Fitting a nanobody to a TubC N-terminal docking domain-containing protein

This site mixes hydrophobic side chains with charged ones, many of them acidic, on a largely helical surface. A binder has to cover the nonpolar parts without stripping water from charges it cannot pair. The target is a TubC N-terminal docking domain-containing protein from a Bacillota bacterium, and the binder is a nanobody.

Target sequence: MVQLNAEDIIRGLKRLKSLAKQDILISSRAPDPELWLKTATARKEKYEALITLVEEHGVQRAYQIALDDYASLVALVPPDSDGSLTYAKGEEQALEIFFKTLGLNGDTLQDARSNRVEVGGA

Starting nanobody: QVQLQESGGGLVQAGGSLRLSCAASGTISGFNAMGWYRQAPGKERELVASIIREGRTYYADSVKGRFTISRDNAKNTVYLQMNSLKPEDTAVYYCAVGYSRSLTKEEFYQYWGQGTQVTVSS

The two are predicted to dock like this:
Amino acid sequence: MVQLNAEDIIRGLKRLKSLAKQDILISSRAPDPELWLKTATARKEKYEALITLVEEHGVQRAYQIALDDYASLVALVPPDSDGSLTYAKGEEQALEIFFKTLGLNGDTLQDARSNRVEVGGA
Amino acid sequence: QVQLQESGGGLVQAGGSLRLSCAASGTISGFNAMGWYRQAPGKERELVASIIREGRTYYADSVKGRFTISRDNAKNTVYLQMNSLKPEDTAVYYCAVGYSRSLTKEEFYQYWGQGTQVTVSS
Repeated sequence: MVQLNAEDIIRGLKRLKSLAKQDILISSRAPDPELWLKTATARKEKYEALITLVEEHGVQRAYQIALDDYASLVALVPPDSDGSLTYAKGEEQALEIFFKTLGLNGDTLQDARSNRVEVGGA
Repeated sequence: QVQLQESGGGLVQAGGSLRLSCAASGTISGFNAMGWYRQAPGKERELVASIIREGRTYYADSVKGRFTISRDNAKNTVYLQMNSLKPEDTAVYYCAVGYSRSLTKEEFYQYWGQGTQVTVSS
């Protein structure tokens, strides 16, 4: 979990943000442009937030907040008329990639996912 | 680099209404929880109401039925409509935002406004 210093983590997050920005720019050419744009935008914005958290609060606190964020995604329930669930999917993608850059193994990620509340289960 | 600006506070007679607004600016993409806390002199700060990006809300028992929280996700602005105000609602009201969807845990609100005074006279 804590294998990288803050500078290395921020550098990695900036690269991930740049890749998400590229996905935004090419989203009009994707098979589902609205889906691509919304998920890529959510990833870009999550990486921006993570950079800020690491800069202001350090890696450990940023990790704690990211884990809580990831766990709380299970509370999302339809309808998705304004695209909020699509945005949340992009956030999930970003957080999973971030956790992998911190060295979290699949069991840890799976434990966090298994605590999710199913649709309608509030 | 995140700034929160509350507005709408003031002096009002009991039974009156006020509307608070809080606009977030700076690197603010990705806030999932927004809320209002209040603190009266000599008392601990307490959560009044909160709302996530998807619209799920929390209200303290003391304000249910009188206060309504809402948000404009496009403007990153949260509002608190306060009706049927009582002298015990007198406090400094603080806007708070966080990156997770944790509605009630103060430690997951990363940014706080300077506060706006609400005074309810009898």

All structures and binding outcomes here are computational estimates, and none has been measured. Numbering runs sequentially along each chain and follows no antibody scheme. Each trial edits the incumbent, the best nanobody so far.

The first trial is E107K in CDR3, where the binder's Glu107 hydrogen-bonds through its backbone to target Arg61. Predicted binding is essentially unchanged, and the starting design stays. Lysine keeps that bond, probably because a backbone contact asks little of the side chain.

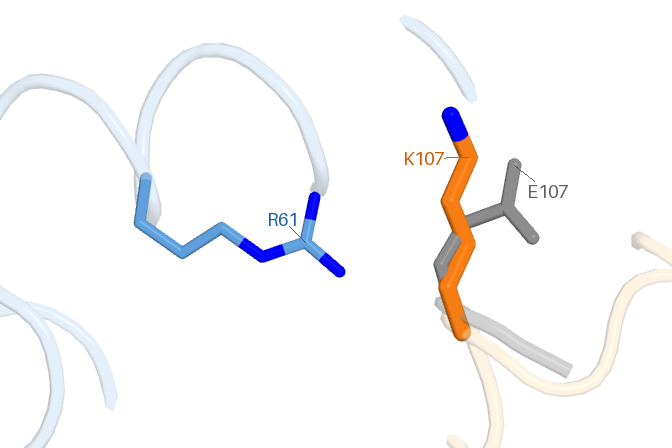
E107K beside target Arg61, with the old side chain in gray, the new one in orange and the target in blue. These views use one predicted model apiece and draw its polar contacts as dashes; the description keeps to bonds found in a majority of the models.

Next come S100K and R101L together in CDR3. The binder's Ser100 hydrogen-bonds to target Asp68 and rests against Asp69, while its Arg101 forms salt bridges with target Asp69 and Glu91 and touches Leu76. The pair is predicted to bind far worse and is dropped. The variant cannot be placed reliably on the target. Leucine cannot pair with acids, which may matter, but the two edits are not separated.

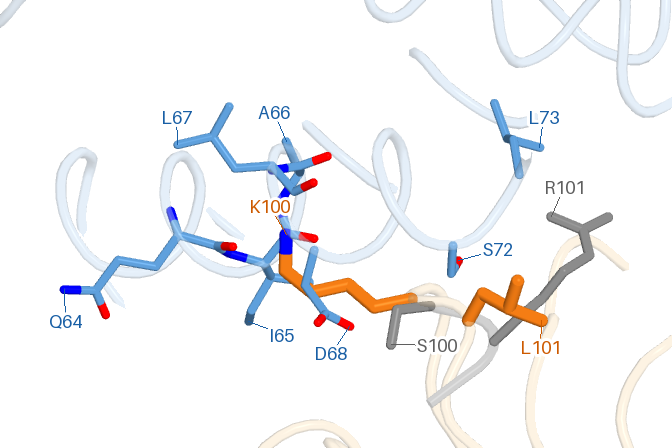
S100K and R101L laid onto the earlier design's pose, near target Ile65, Asp68, Ser72 and Leu73.

The third trial combines R101H, at that same salt-bridging arginine, with K105R, at a CDR3 lysine that has no steady target contact. Predicted affinity rises, and both edits enter the incumbent. The binder's His101 hydrogen-bonds to target Asp69 through backbone and side chain and lies against Ser72 and Leu73. Its Arg105 forms a salt bridge with target Asp68, though close to the like charge of target Arg116. Binder Ser100 also gains a bond to the target's Asp69 backbone, and binder Ile52 meets target Leu76. A compact polar ring may suit this border between acid and leucine, but this trial alone cannot assign the credit.

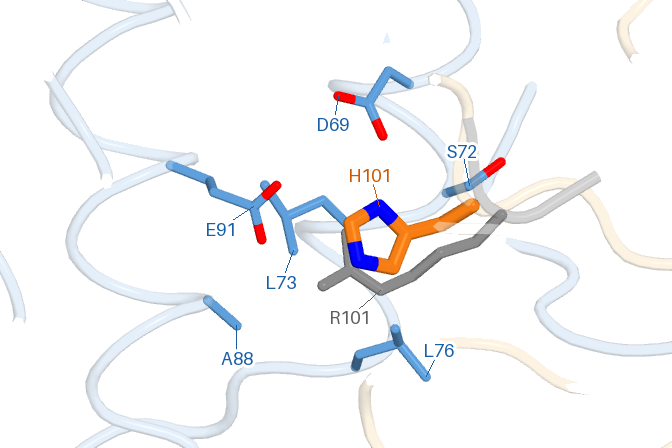
R101H among target Asp69, Ser72, Leu73, Leu76 and Glu91.

In CDR1, N32Y replaces an asparagine that hydrogen-bonds to target Glu91. The variant is expected to be a weaker binder and is set aside. Tyrosine instead touches and bonds to target Lys46, and binder His101 loses contact with target Ser72. The small amide's bond to Glu91 seems worth more than what the bulky ring finds.

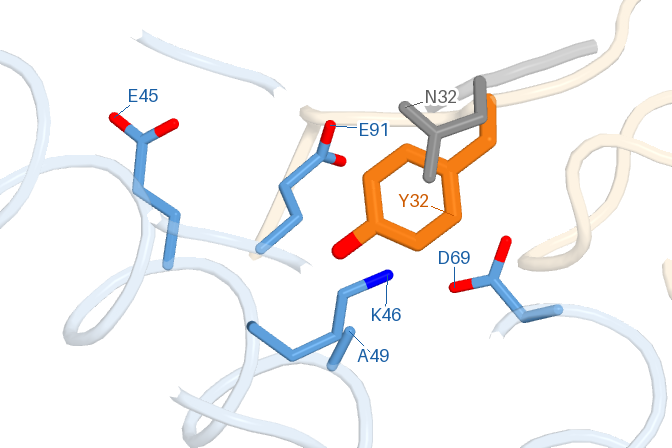
N32Y with target Glu45, Lys46, Ala49 and Glu91.

F108L alters a CDR3 phenylalanine lying against target Ile65 and Asp68. Predicted binding is weaker, so the incumbent stands. Leucine keeps only the Asp68 contact, and binder Ser100 loses its hydrogen bonds to target Asp68 and Asp69. The shorter, branched side chain probably lacks the reach to cover Ile65.

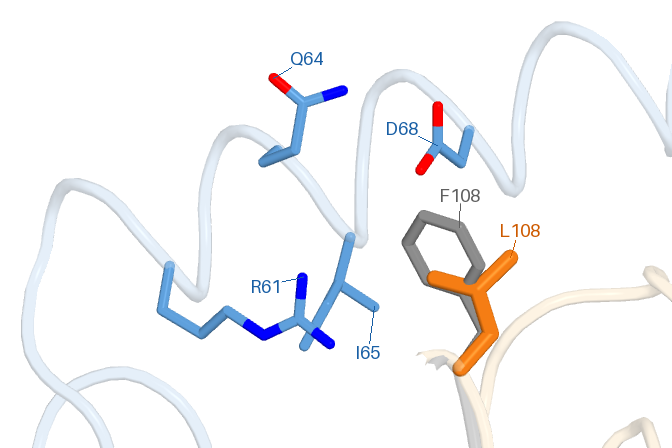
F108L near target Arg61, Gln64, Ile65 and Asp68.

S102K changes a CDR3 serine that only grazes target Asp68, Ser72 and Arg116. Predicted affinity falls sharply, and serine stays. Lysine settles against Asp68, but binder Arg105 loses its salt bridge, binder Ser100 its bond to the target's Asp69 backbone, and binder Phe108 its contact with target Ile65. A long cation here plausibly crowds the loop and unsettles its neighbours.

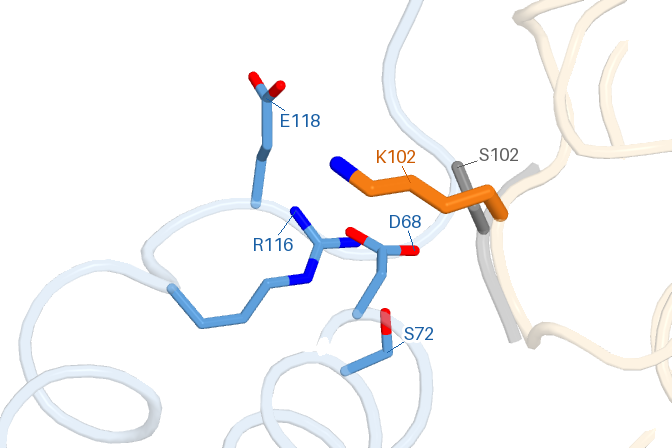
S102K with target Asp68, Ser72, Arg116 and Glu118.

H101Y replaces the histidine that bonds to target Asp69 and touches Ser72 and Leu73. This design is predicted to bind worse and is not kept. Tyrosine contacts target Leu73 and Leu76 and hydrogen-bonds to Glu91, but the Asp69 bonds disappear, as does the bond from binder Ser100 to target Asp68. Arginine and histidine both engage Asp69, which suggests that it is the partner this position needs.

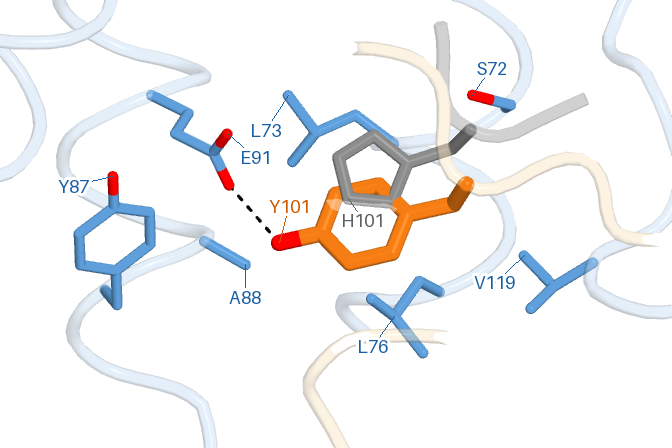
H101Y among target Ser72, Leu73, Leu76 and Glu91.

R105D reverses the charge of the arginine that pairs with target Asp68 and brushes target Arg116. Predicted affinity holds about level, and the incumbent keeps arginine. Aspartate makes no steady contact, so the salt bridge appears dispensable, perhaps because repulsion from Arg116 offsets it. By inference, R101H is the likelier source of the third trial's gain.

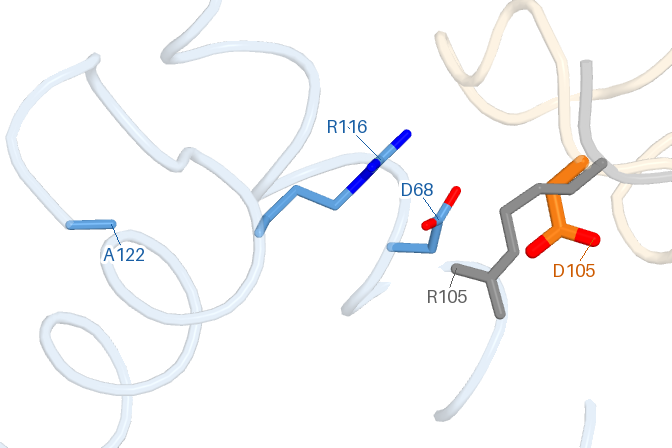
R105D near target Asp68, Arg116 and Ala122.

E107Q neutralizes the glutamate whose backbone bonds to target Arg61. There is no clear change in predicted binding, and the edit is left out. The bond persists with glutamine as it does with lysine, so charge seems unimportant here.

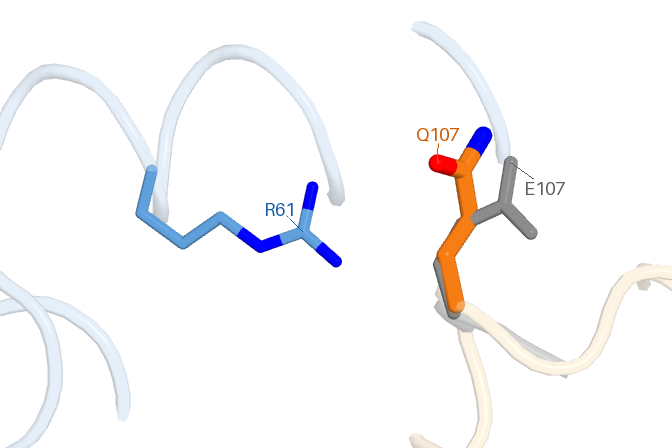
E107Q beside target Arg61.

Y99F removes the hydroxyl from a CDR3 tyrosine that touches target Ala49 and Leu53. Predicted binding is stronger, and this becomes the incumbent. Phenylalanine keeps those contacts and adds target Lys46, Leu50, Ile65, Ala66, Asp69 and Leu95. CDR1 also engages, with binder Gly30 bonding through its backbone to target Lys46 and binder Phe31 covering target Ala49 and Leu53. With no hydroxyl to bury, the ring can probably sit deeper in this mostly hydrophobic pocket.

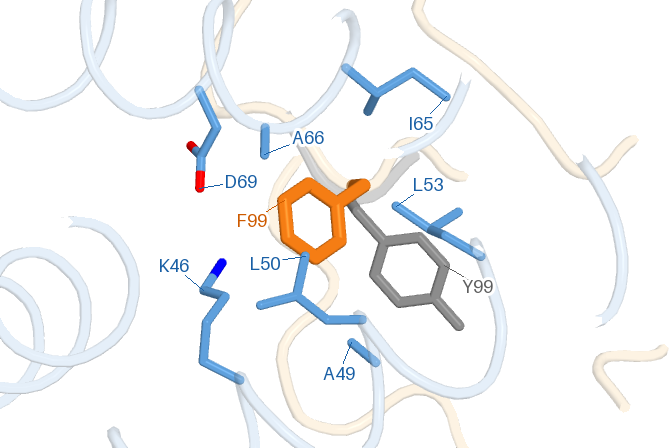
Y99F among target Lys46, Ala49, Leu50, Leu53, Ile65, Ala66 and Asp69.

Y111R exchanges a CDR3 tyrosine that touches and hydrogen-bonds to target Glu56. The variant is predicted to bind about as well, and tyrosine remains. Arginine makes a salt bridge with the same glutamate, apparently an even trade of polar contacts.

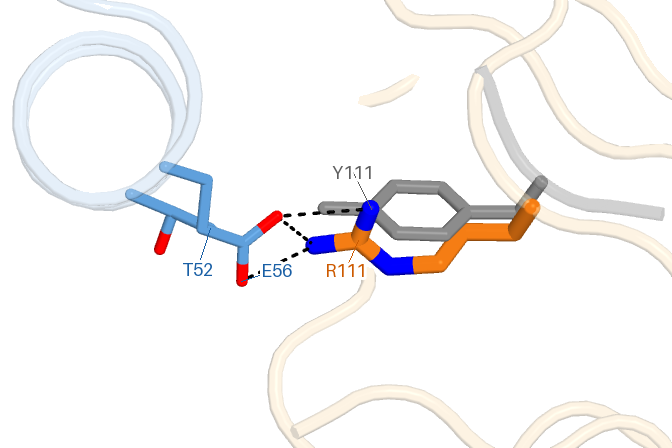
Y111R with target Thr52 and Glu56.

F108M returns to the phenylalanine over target Ile65 and Asp68. The result is expected to be a stronger binder and takes over as incumbent. Methionine touches the same residues, so the contacts alone do not explain the gain. Its flexible, unbranched chain may fit more closely than the ring while keeping the reach that leucine lacks.

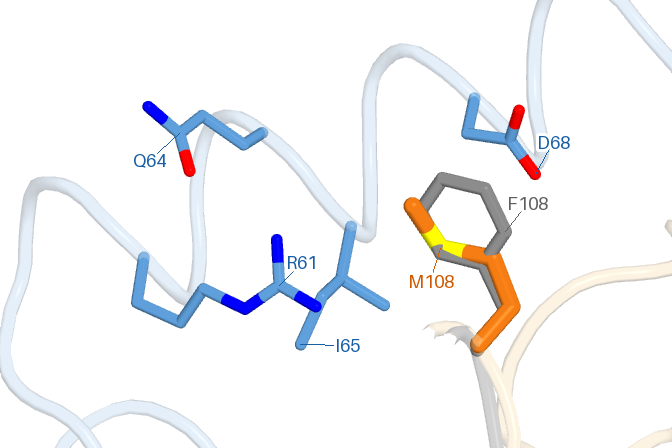
F108M near target Arg61, Gln64, Ile65 and Asp68.

T104Q lengthens a CDR3 threonine in faint contact with target Gly121. Predicted affinity hardly moves, and the incumbent stays. Glutamine hydrogen-bonds to the backbone of target Ala122, but a bond to the possibly mobile chain end may be worth little.

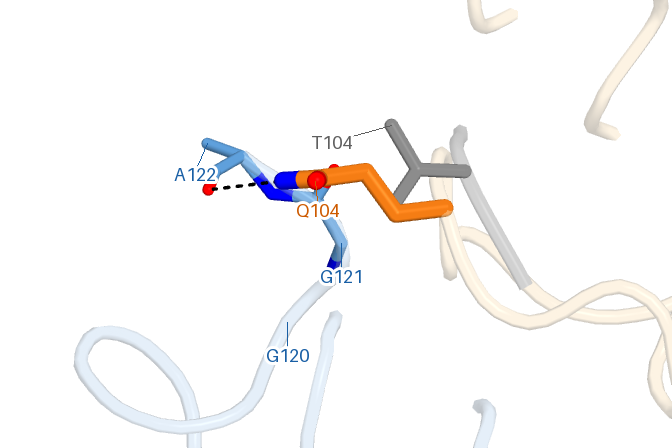
T104Q beside target Gly120, Gly121 and Ala122.

T104S trims a methyl group from the same threonine near target Gly121. Predicted binding is again much the same, and threonine is retained. Serine has no lasting contact, consistent with a position that contributes little.

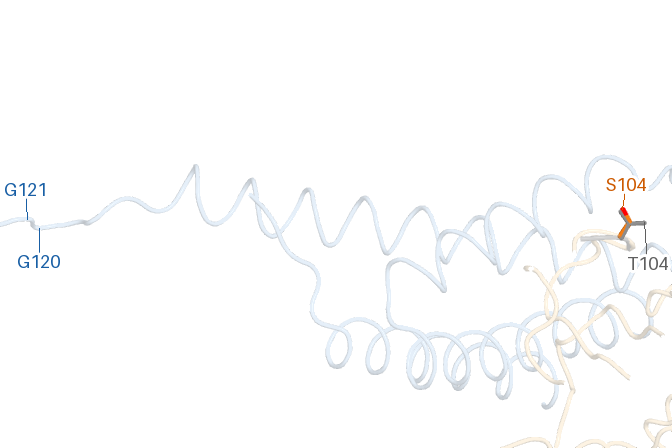
T104S beside target Gly120 and Gly121.

Another trial pairs F31V, at the CDR1 ring on target Ala49 and Leu53, with T104H, at the threonine skimming target Gly121. Predicted affinity falls, and neither edit is kept. Neither new residue holds a steady contact. Binder Gly30 loses its bond to target Lys46, and binder Phe99 loses target Lys46 and Leu50. Since binder position 104 tolerates other edits, the missing ring is the likelier cause, though it is not isolated.

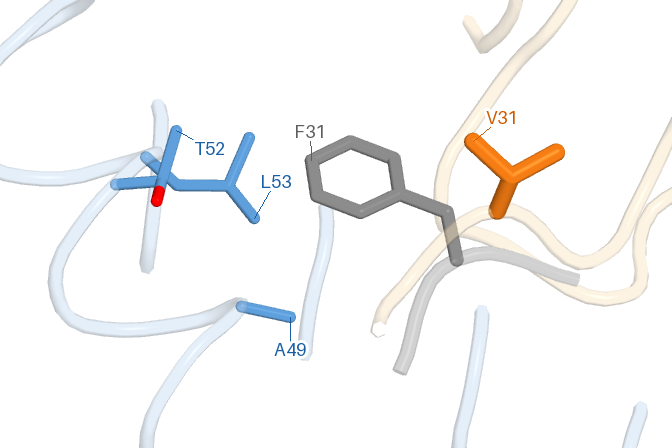
F31V with target Ala49, Thr52 and Leu53.

G30R and Y111K together replace the glycine whose backbone bonds to target Lys46 and the tyrosine that bonds to target Glu56. Predicted binding is weaker, leaving the incumbent in place. Binder Lys111 forms a salt bridge with Glu56. Binder Arg30 touches target Glu45 and bonds to Tyr87, but the Lys46 bond is gone and binder Phe31 leaves target Ala49 and Leu53. The neutral result for Y111R points suspicion at G30R, which may reshape CDR1.

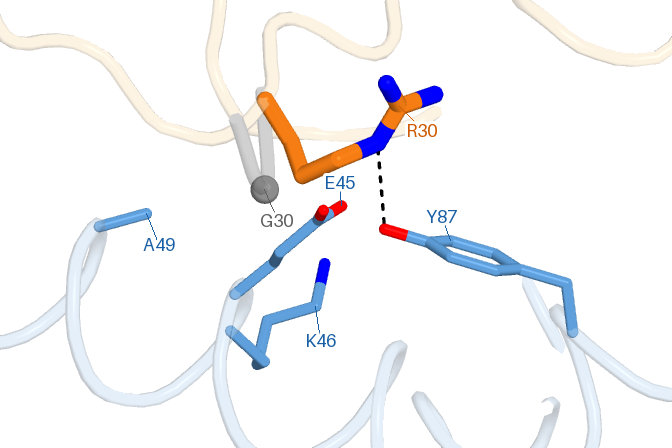
G30R among target Glu45, Lys46, Ala49 and Tyr87.

The best design overall carries Y99F, R101H, K105R and F108M. It is predicted to bind far better than the start, and its interface is modelled with confidence.

Final nanobody: QVQLQESGGGLVQAGGSLRLSCAASGTISGFNAMGWYRQAPGKERELVASIIREGRTYYADSVKGRFTISRDNAKNTVYLQMNSLKPEDTAVYYCAVGFSHSLTREEMYQYWGQGTQVTVSS

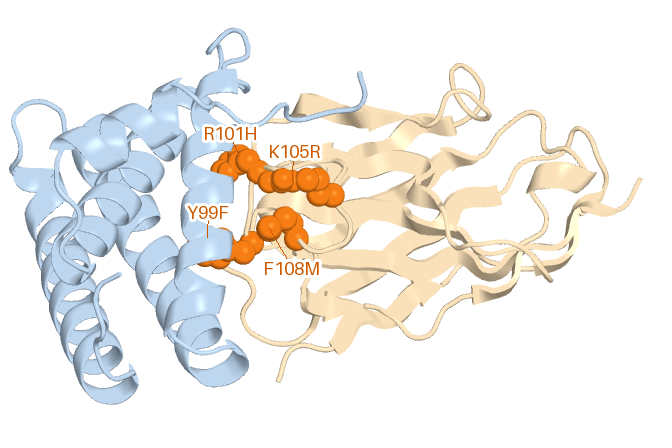
The whole final complex, with the target pale blue, the binder pale orange and the side chains changed by Y99F, R101H, K105R and F108M as orange spheres.

The predictions favor a binder anchored by CDR3, with phenylalanine at 99 in the hydrophobic pocket, histidine at 101 bonded to target Asp69, and methionine at 108 across target Ile65 and Asp68. They also favor keeping binder Ser100 for its hydrogen bonds and a small residue at 102. In CDR1, they support binder Gly30 against target Lys46, binder Phe31 over the nonpolar patch and binder Asn32 paired with target Glu91. Binder positions 104, 105, 107 and 111 tolerate the single edits tried. The choices to avoid are tyrosine at 32, 99 or 101, leucine at 108, lysine at 102 and the S100K and R101L pair. Although the site is acidic, no trial that adds positive charge improves predicted binding.